Interviewer: The starting design is a 66-residue minibinder against nicotinamide-nucleotide adenylyltransferase from Archaeoglobus fulgidus.

Target: MRAFFVGRFQPYHLGHHEVVKNVLQKVDELIIGIGSAQESHSLENPFTAGERVLMIDRAVDEIKRELGIDKKVYIIPLEDIYRNSLWVAHVCSMVPPFDVVYTNNPLVYRLFKEAGFKVMHTKMYNRNEYHGTEIRRKMLEGEDWEKYVPESVAEIIKEIDGIKRLRDISGRDF

Starting design: MKLLSPEEIEALSPSEFKEYQYSYLNDLYDKYGDSDSEENEKEQDEFYERVEKFYLKNGLFDKYDI

Predicted complex (target, then binder):
Amino acid sequence: MRAFFVGRFQPYHLGHHEVVKNVLQKVDELIIGIGSAQESHSLENPFTAGERVLMIDRAVDEIKRELGIDKKVYIIPLEDIYRNSLWVAHVCSMVPPFDVVYTNNPLVYRLFKEAGFKVMHTKMYNRNEYHGTEIRRKMLEGEDWEKYVPESVAEIIKEIDGIKRLRDISGRDF
Amino acid sequence: MKLLSPEEIEALSPSEFKEYQYSYLNDLYDKYGDSDSEENEKEQDEFYERVEKFYLKNGLFDKYDI
Repeated sequence: MRAFFVGRFQPYHLGHHEVVKNVLQKVDELIIGIGSAQESHSLENPFTAGERVLMIDRAVDEIKRELGIDKKVYIIPLEDIYRNSLWVAHVCSMVPPFDVVYTNNPLVYRLFKEAGFKVMHTKMYNRNEYHGTEIRRKMLEGEDWEKYVPESVAEIIKEIDGIKRLRDISGRDF
Repeated sequence: MKLLSPEEIEALSPSEFKEYQYSYLNDLYDKYGDSDSEENEKEQDEFYERVEKFYLKNGLFDKYDI
């Protein structure tokens, strides 16, 4: 059984990580779609699709080691097309066939249900603490953001000098 | 946790809605887990149908937030 899970991952955080870990225990293969893949170098979308692929790949390696599993994970960038009525067809043209969608997003749920897919909700993990906007705010303001992402993701963000990138984009003095 | 009426949902602020969604979906998950039952699917559909108007009206429809 192959599952589909989509997010923006700006960045991949511990909320995403717990969902992926949970889904990988229930399915044979997982497709992780990276939404808005064309966006980077902005306050809301600081990281490129390639950087996000690396973050997710390293985070998935952590999960595989922790759980002792070797399940296949596909990490696929998906550019926006700005037409919700065509979006499911777009996804299906870009990723391997899948049997089930995991999402807690009401719009994603609706679009895939209308297209005749099986859709499952996931357990929600610390929703109020794990939020991309808040994590990016912490990065800008020098607050402790590292505890909200997997260790490997934090290492990548530091390696690419991601905090400096975000601050330079903001035009603020730090 | 109860499925709120349309009137009760319309009275929520966006932050109250997110807290409600978190609590309701986690209660549903505790009840059914990942079971592929008709009962689980029906209750999921009822929740998402009930909240759709609020979600769309309040600009919460970003496909990539979870």

How does it sit?

Designer: Every structure and binding outcome here is a prediction, with no measured affinity behind it. The binder's second helix lies against target N104, H121 and M124, and its third against target P106, Y109 and R110. The acidic loop between them pairs with target lysines, while the tail reaches target R8 and W87.

Interviewer: Each round mutates the best design so far and is judged against it. What happens with Y48F?

Designer: Binder Y48, in the third helix, rests against target P106 and Y109. Predicted affinity rises, and F48 is carried forward. Its ring keeps those neighbours and adds target N104 and H121, suggesting that it settles in more closely without a polar hydroxyl to accommodate.

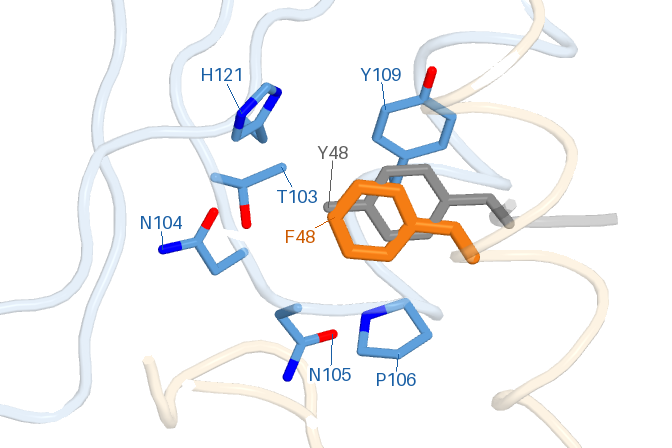
Y48F, with the old side chain gray, the new one orange, and target residues including P106, Y109 and H121 blue. Throughout, dashed lines are the polar contacts of just the one model drawn; some don't hold up in repeat predictions, and the text doesn't count them.

Interviewer: What about Q44F, one helical turn away?

Designer: Binder Q44 hydrogen bonds to target Y109 and H121, and to the target backbone at V119 and H121. The mutation is predicted to diminish binding, so Q44 stays. Phenylalanine merely leans on target H121, and the likely cost is the amide's hydrogen bonds.

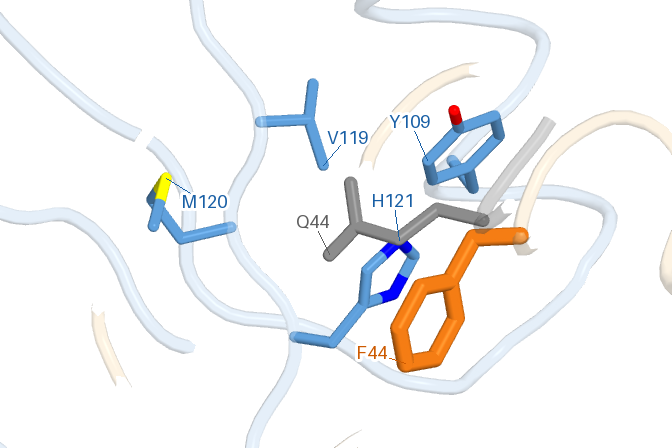
Q44F beside target Y109, V119 and H121.

Interviewer: And F48D?

Designer: Binder F48 sits among target N104, P106, Y109 and H121. Predicted affinity falls sharply. The binder cannot be placed reliably, so there are no new contacts to describe, but a short, charged group probably suits this ring-lined site poorly.

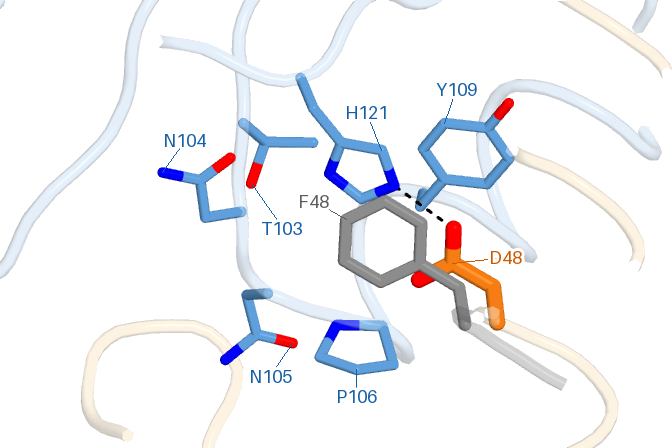
F48D with target N104, P106, Y109 and H121.

Interviewer: How do Y29F and N40D fare together?

Designer: Binder Y29, in the second helix, hydrogen bonds to target K26 and touches target K123; binder N40, in the third, grazes target M120 and H121. The pair is predicted to diminish binding and is dropped. F29 meets target H121 and K123, while D40 touches target M120 and hydrogen bonds to target H121. Binder D36 also swaps its salt bridge from target K118 to K26. Neither mutation can be blamed alone.

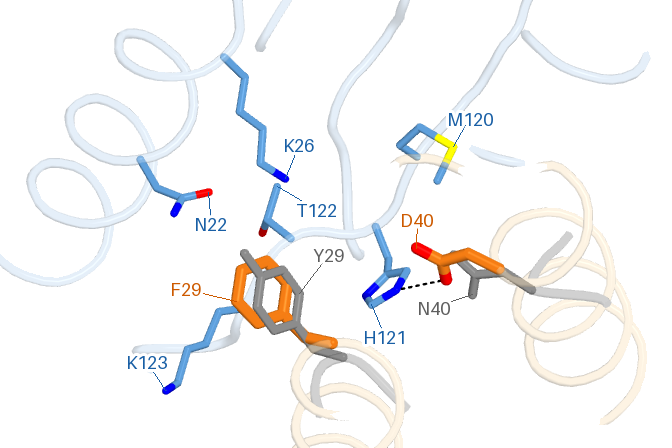
Y29F and N40D near target K26, M120, H121 and K123.

Interviewer: What does F48I do?

Designer: It replaces the ring lying against target N104, P106, Y109 and H121. Predicted affinity falls steeply. Isoleucine keeps all those neighbours but N104, and binder Q44 loses hydrogen bonds to target Y109 and V119. Being hydrophobic is apparently not enough; a flat ring may also help seat the neighbouring glutamine.

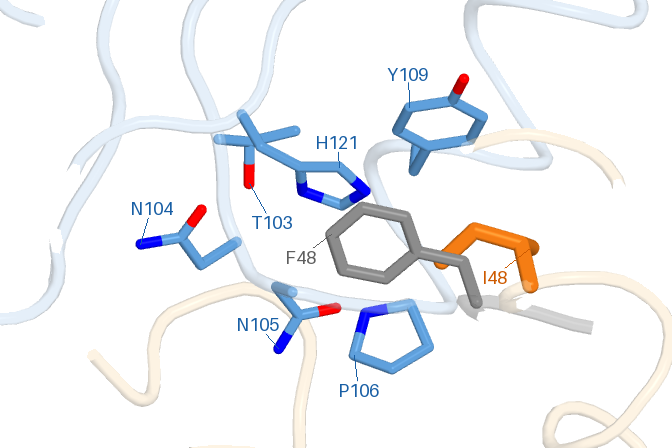
F48I amid target N104, P106, Y109 and H121.

Interviewer: And Y22F, in the second helix?

Designer: Binder Y22 lies along the target loop from M124 to R127. Predicted affinity holds about level, and Y22 stays. Phenylalanine touches the same stretch, so the hydroxyl seems to add little.

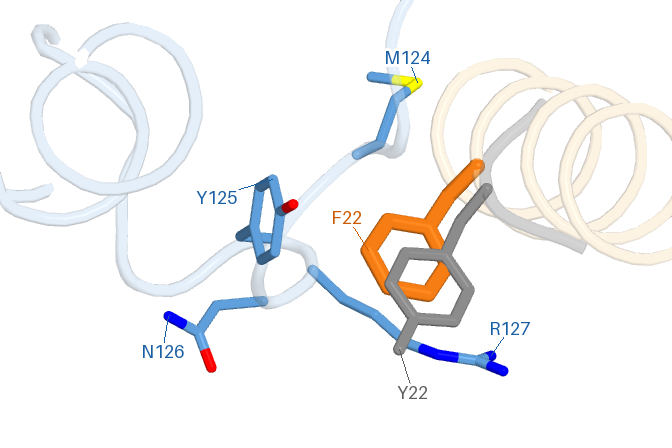
Y22F along target M124, Y125, N126 and R127.

Interviewer: The next round combines D45W and K63V. What follows?

Designer: Binder D45, in the third helix, hydrogen bonds to target Y109 and pairs with target K113. In the tail, K63 hydrogen bonds to target N84 and touches target W87, L107, V108 and L111. Predicted binding is essentially unchanged, and neither is kept. W45 spreads over target Y109, R110 and K113, while V63 retains only target L107 and V108. Gains and losses may cancel, or both mutations may matter little.

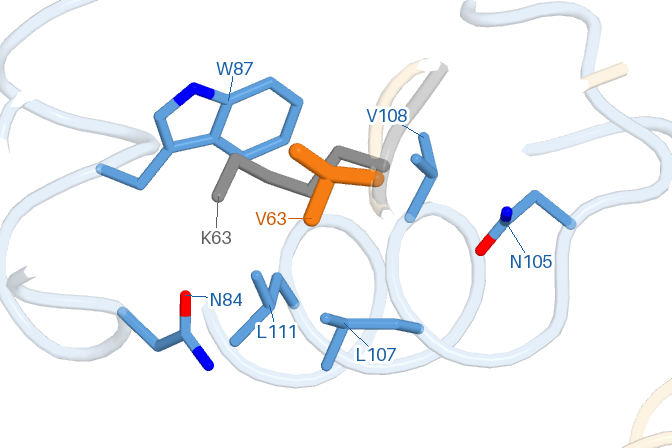
K63V with target N84, W87, L107 and V108.

Interviewer: What about D34V with I66Q?

Designer: Binder D34, in the connecting loop, forms a salt bridge with target K26, and the terminal I66 touches target F5. Predicted affinity falls, so both are discarded. V34 meets target N22 and K26 without the charge pairing, and Q66 still reaches target F5. The lost salt bridge is a plausible cause, though this round cannot isolate it.

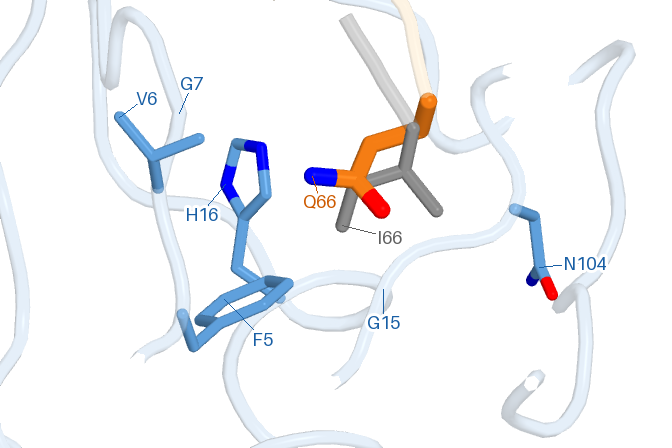
I66Q near target F5, H16 and N104.

Interviewer: And E19D?

Designer: Binder E19, in the second helix, only brushes target N128. Predicted affinity hardly moves, and E19 remains. Aspartate is just as peripheral, which probably explains why shortening the acid matters so little.

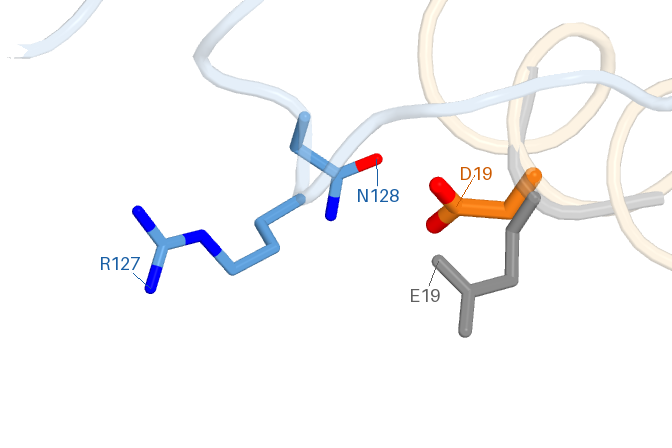
E19D beside target R127 and N128.

Interviewer: What comes of S23E, on the same helix?

Designer: Binder S23 has no lasting contact with the target. The mutation leaves predicted binding much as it was and is not adopted. Glutamate finds no steady partner either, so its charge seems to go unused.

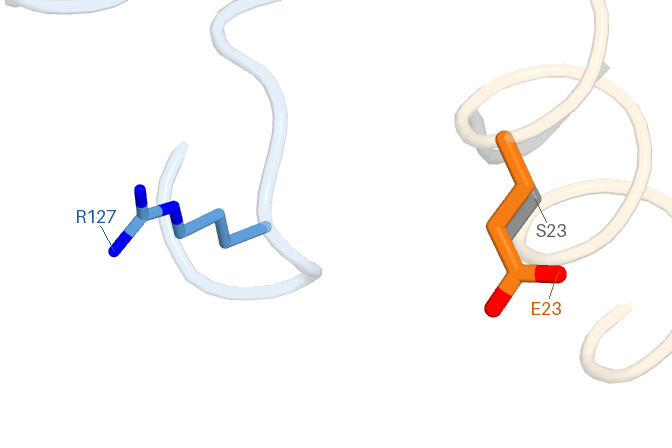
S23E with target R127.

Interviewer: How about N26W?

Designer: Binder N26, also in the second helix, rests on target M124 and hydrogen bonds to its backbone. The mutation is predicted to diminish binding greatly, so N26 stays. Tryptophan touches target K123 and M124 but loses that bond, and distant binder F61 leaves target P106 and L107. The small amide probably anchors the helix in a way the bulky ring cannot.

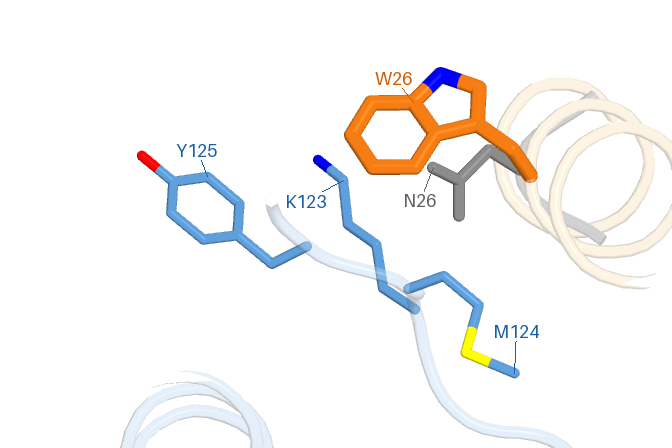
N26W against target K123, M124 and Y125.

Interviewer: And Y55F, in the third helix?

Designer: Binder Y55 leans on target P106. There is no appreciable change in predicted affinity, and tyrosine is retained. Phenylalanine contacts target N105 and P106, suggesting that the ring alone suffices in this design.

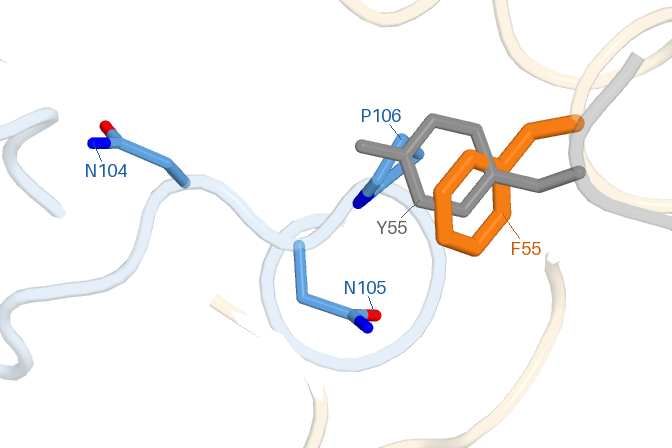
Y55F beside target N104, N105 and P106.

Interviewer: What does Y64T do in the tail?

Designer: Binder Y64 nestles among target V6, G7, R8, G35, S36 and W87, hydrogen bonding to that tryptophan and, backbone to backbone, to the arginine. Predicted affinity stays about the same, and Y64 remains. Threonine only skims target R8 and S36. The contacts do not explain why losing so much costs so little.

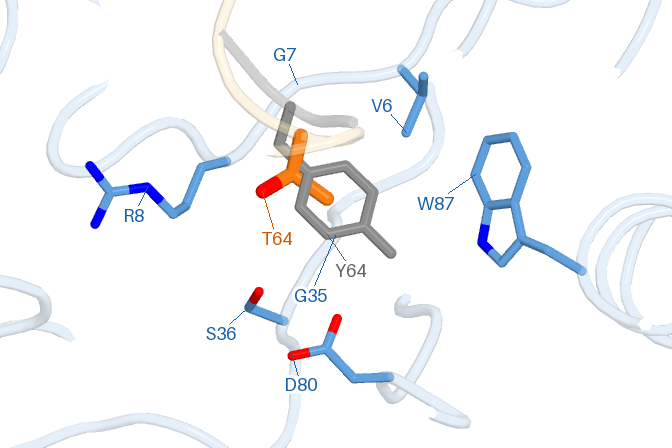
Y64T among target R8, G35, S36 and W87.

Interviewer: And F48V?

Designer: The binder's phenylalanine still contacts target N104, P106, Y109 and H121. Predicted affinity falls, so F48 stays. Valine reaches only target P106 and Y109, and binder Q44 again loses bonds to target Y109 and V119. That fits a preference for a flat, nonpolar ring, although it is unclear why valine does less harm than isoleucine.

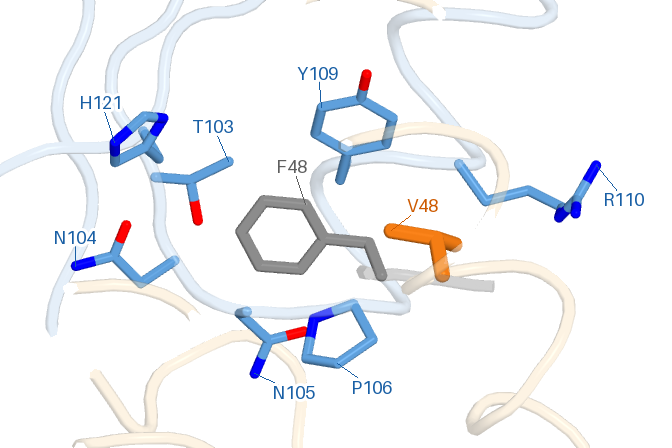
F48V with target N104, P106, Y109 and H121.

Interviewer: What about K63S?

Designer: Binder K63 bonds to target N84 and lies across target W87, L107, V108 and L111. Predicted binding is about even, and lysine stays. Serine gives up those contacts, making a hydrogen bond from its backbone to target N105. As the round containing K63V also suggested, this side chain seems dispensable.

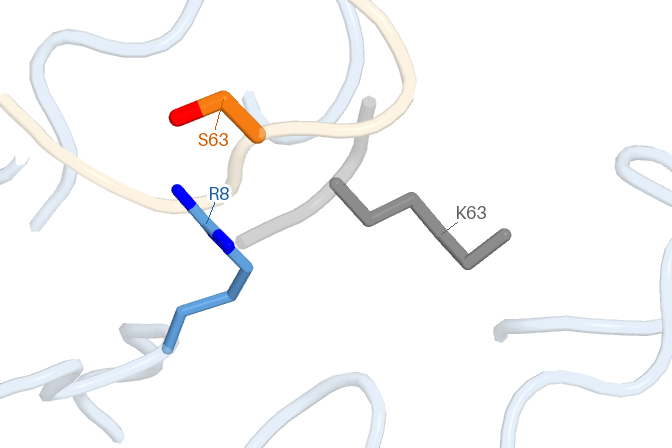
K63S near target R8, with the old binder laid onto the new pose.

Interviewer: And the charge reversal K18E?

Designer: Binder K18, in the second helix, hydrogen bonds to target H131. Predicted affinity is little altered, and the mutation is set aside. Glutamate makes only glancing contact with that histidine, so the bond probably contributes little.

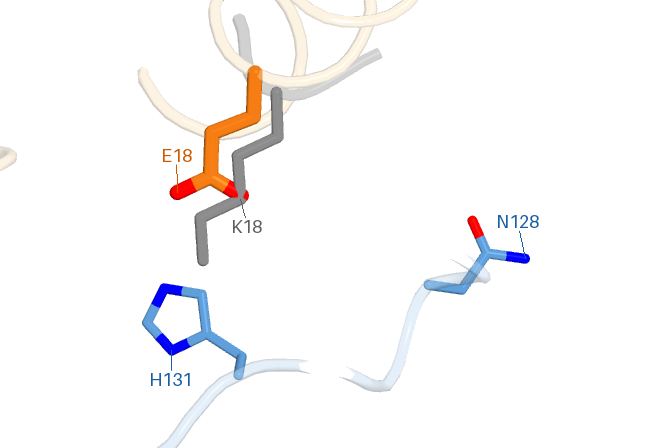
K18E beside target N128 and H131.

Interviewer: How do E52L and F61H fare together?

Designer: Binder E52, in the third helix, forms a salt bridge with target R110, and F61, in the tail, touches target P106 and L107. The pair is predicted to boost binding greatly and becomes the best design so far. L52 covers target P106, L107 and R110, while H61 scarcely reaches that leucine. Binder V51 and L56 now meet target P106 and L107 respectively, and binder Y55 hydrogen bonds to target N105. The helix plausibly takes over this hydrophobic patch from the tail, but neither mutation can claim the credit alone.

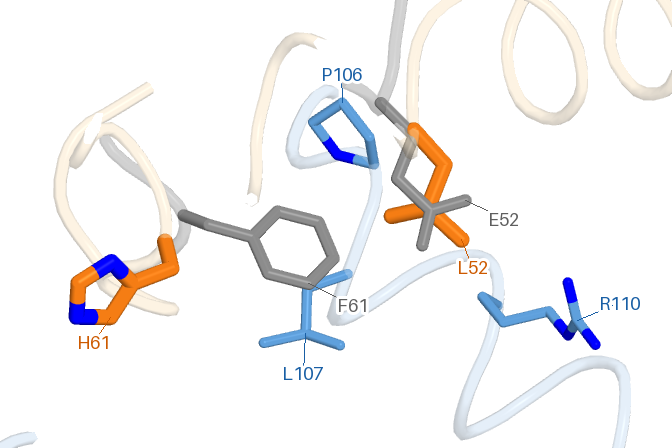
E52L and F61H with target P106, L107 and R110.

Interviewer: From there, what about Y22S with L52V?

Designer: Binder Y22 now touches target M124 and N126, and binder L52 spans target P106, L107 and R110. Predicted affinity falls, and the pair is dropped. S22 contacts only target R127, and V52 only target P106. Both smaller side chains cover less surface, so either could be responsible.

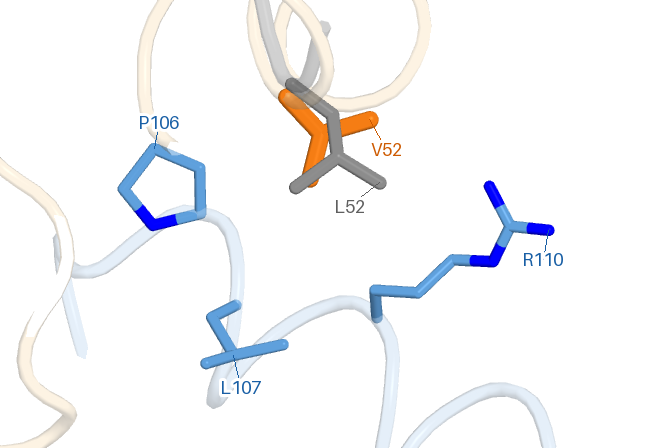
L52V beside target P106, L107 and R110.

Interviewer: And I66F?

Designer: Binder I66 now rests against target N104. Predicted affinity is roughly unchanged, and isoleucine stays. Phenylalanine just brushes target H13 and H16, apparently finding no snug site for its ring.

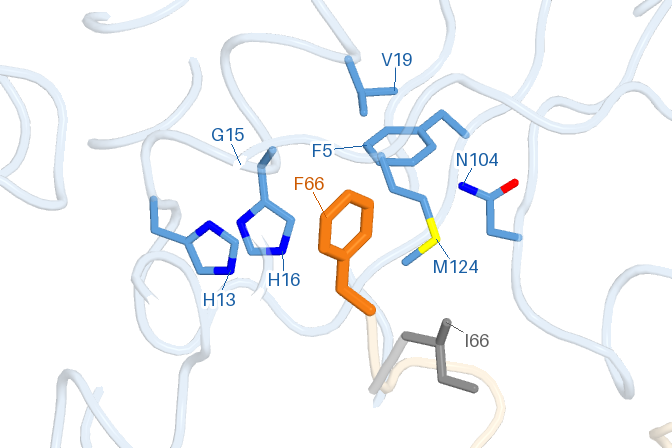
I66F near target H13, H16 and N104.

Interviewer: Which design comes out best overall?

Designer: The one carrying Y48F, E52L and F61H. Its predicted affinity is far above the starting design's, and its interface is modelled with confidence.

Final design: MKLLSPEEIEALSPSEFKEYQYSYLNDLYDKYGDSDSEENEKEQDEFFERVLKFYLKNGLHDKYDI

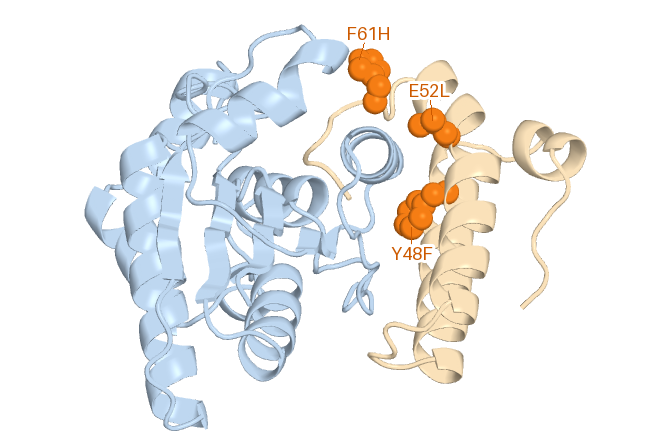
The final complex, with the target pale blue, the binder pale orange, and the side chains changed by Y48F, E52L and F61H as orange spheres.

Interviewer: So what does this target want from a binder?

Designer: The predictions favor a nonpolar helix face over target P106, L107 and Y109. That means phenylalanine at binder position 48, ahead of tyrosine, isoleucine, valine or aspartate, and leucine at 52 together with histidine at 61. They also favor amides that reach the target backbone: binder Q44 at target V119 and H121, and binder N26 at target M124. Bulky aromatics in place of those amides are best avoided.

Keeping binder Y22, Y29, D34 and N40 looks prudent, though the predicted losses there come only from paired mutations, and phenylalanine serves about as well at 22. Binder positions 18, 19, 23, 55, 63, 64 and 66 tolerate the single mutations tried, so even a well-connected side chain need not be essential. What the predictions most clearly favor preserving is the flat ring at 48 and the hydrogen-bonding amides at 26 and 44.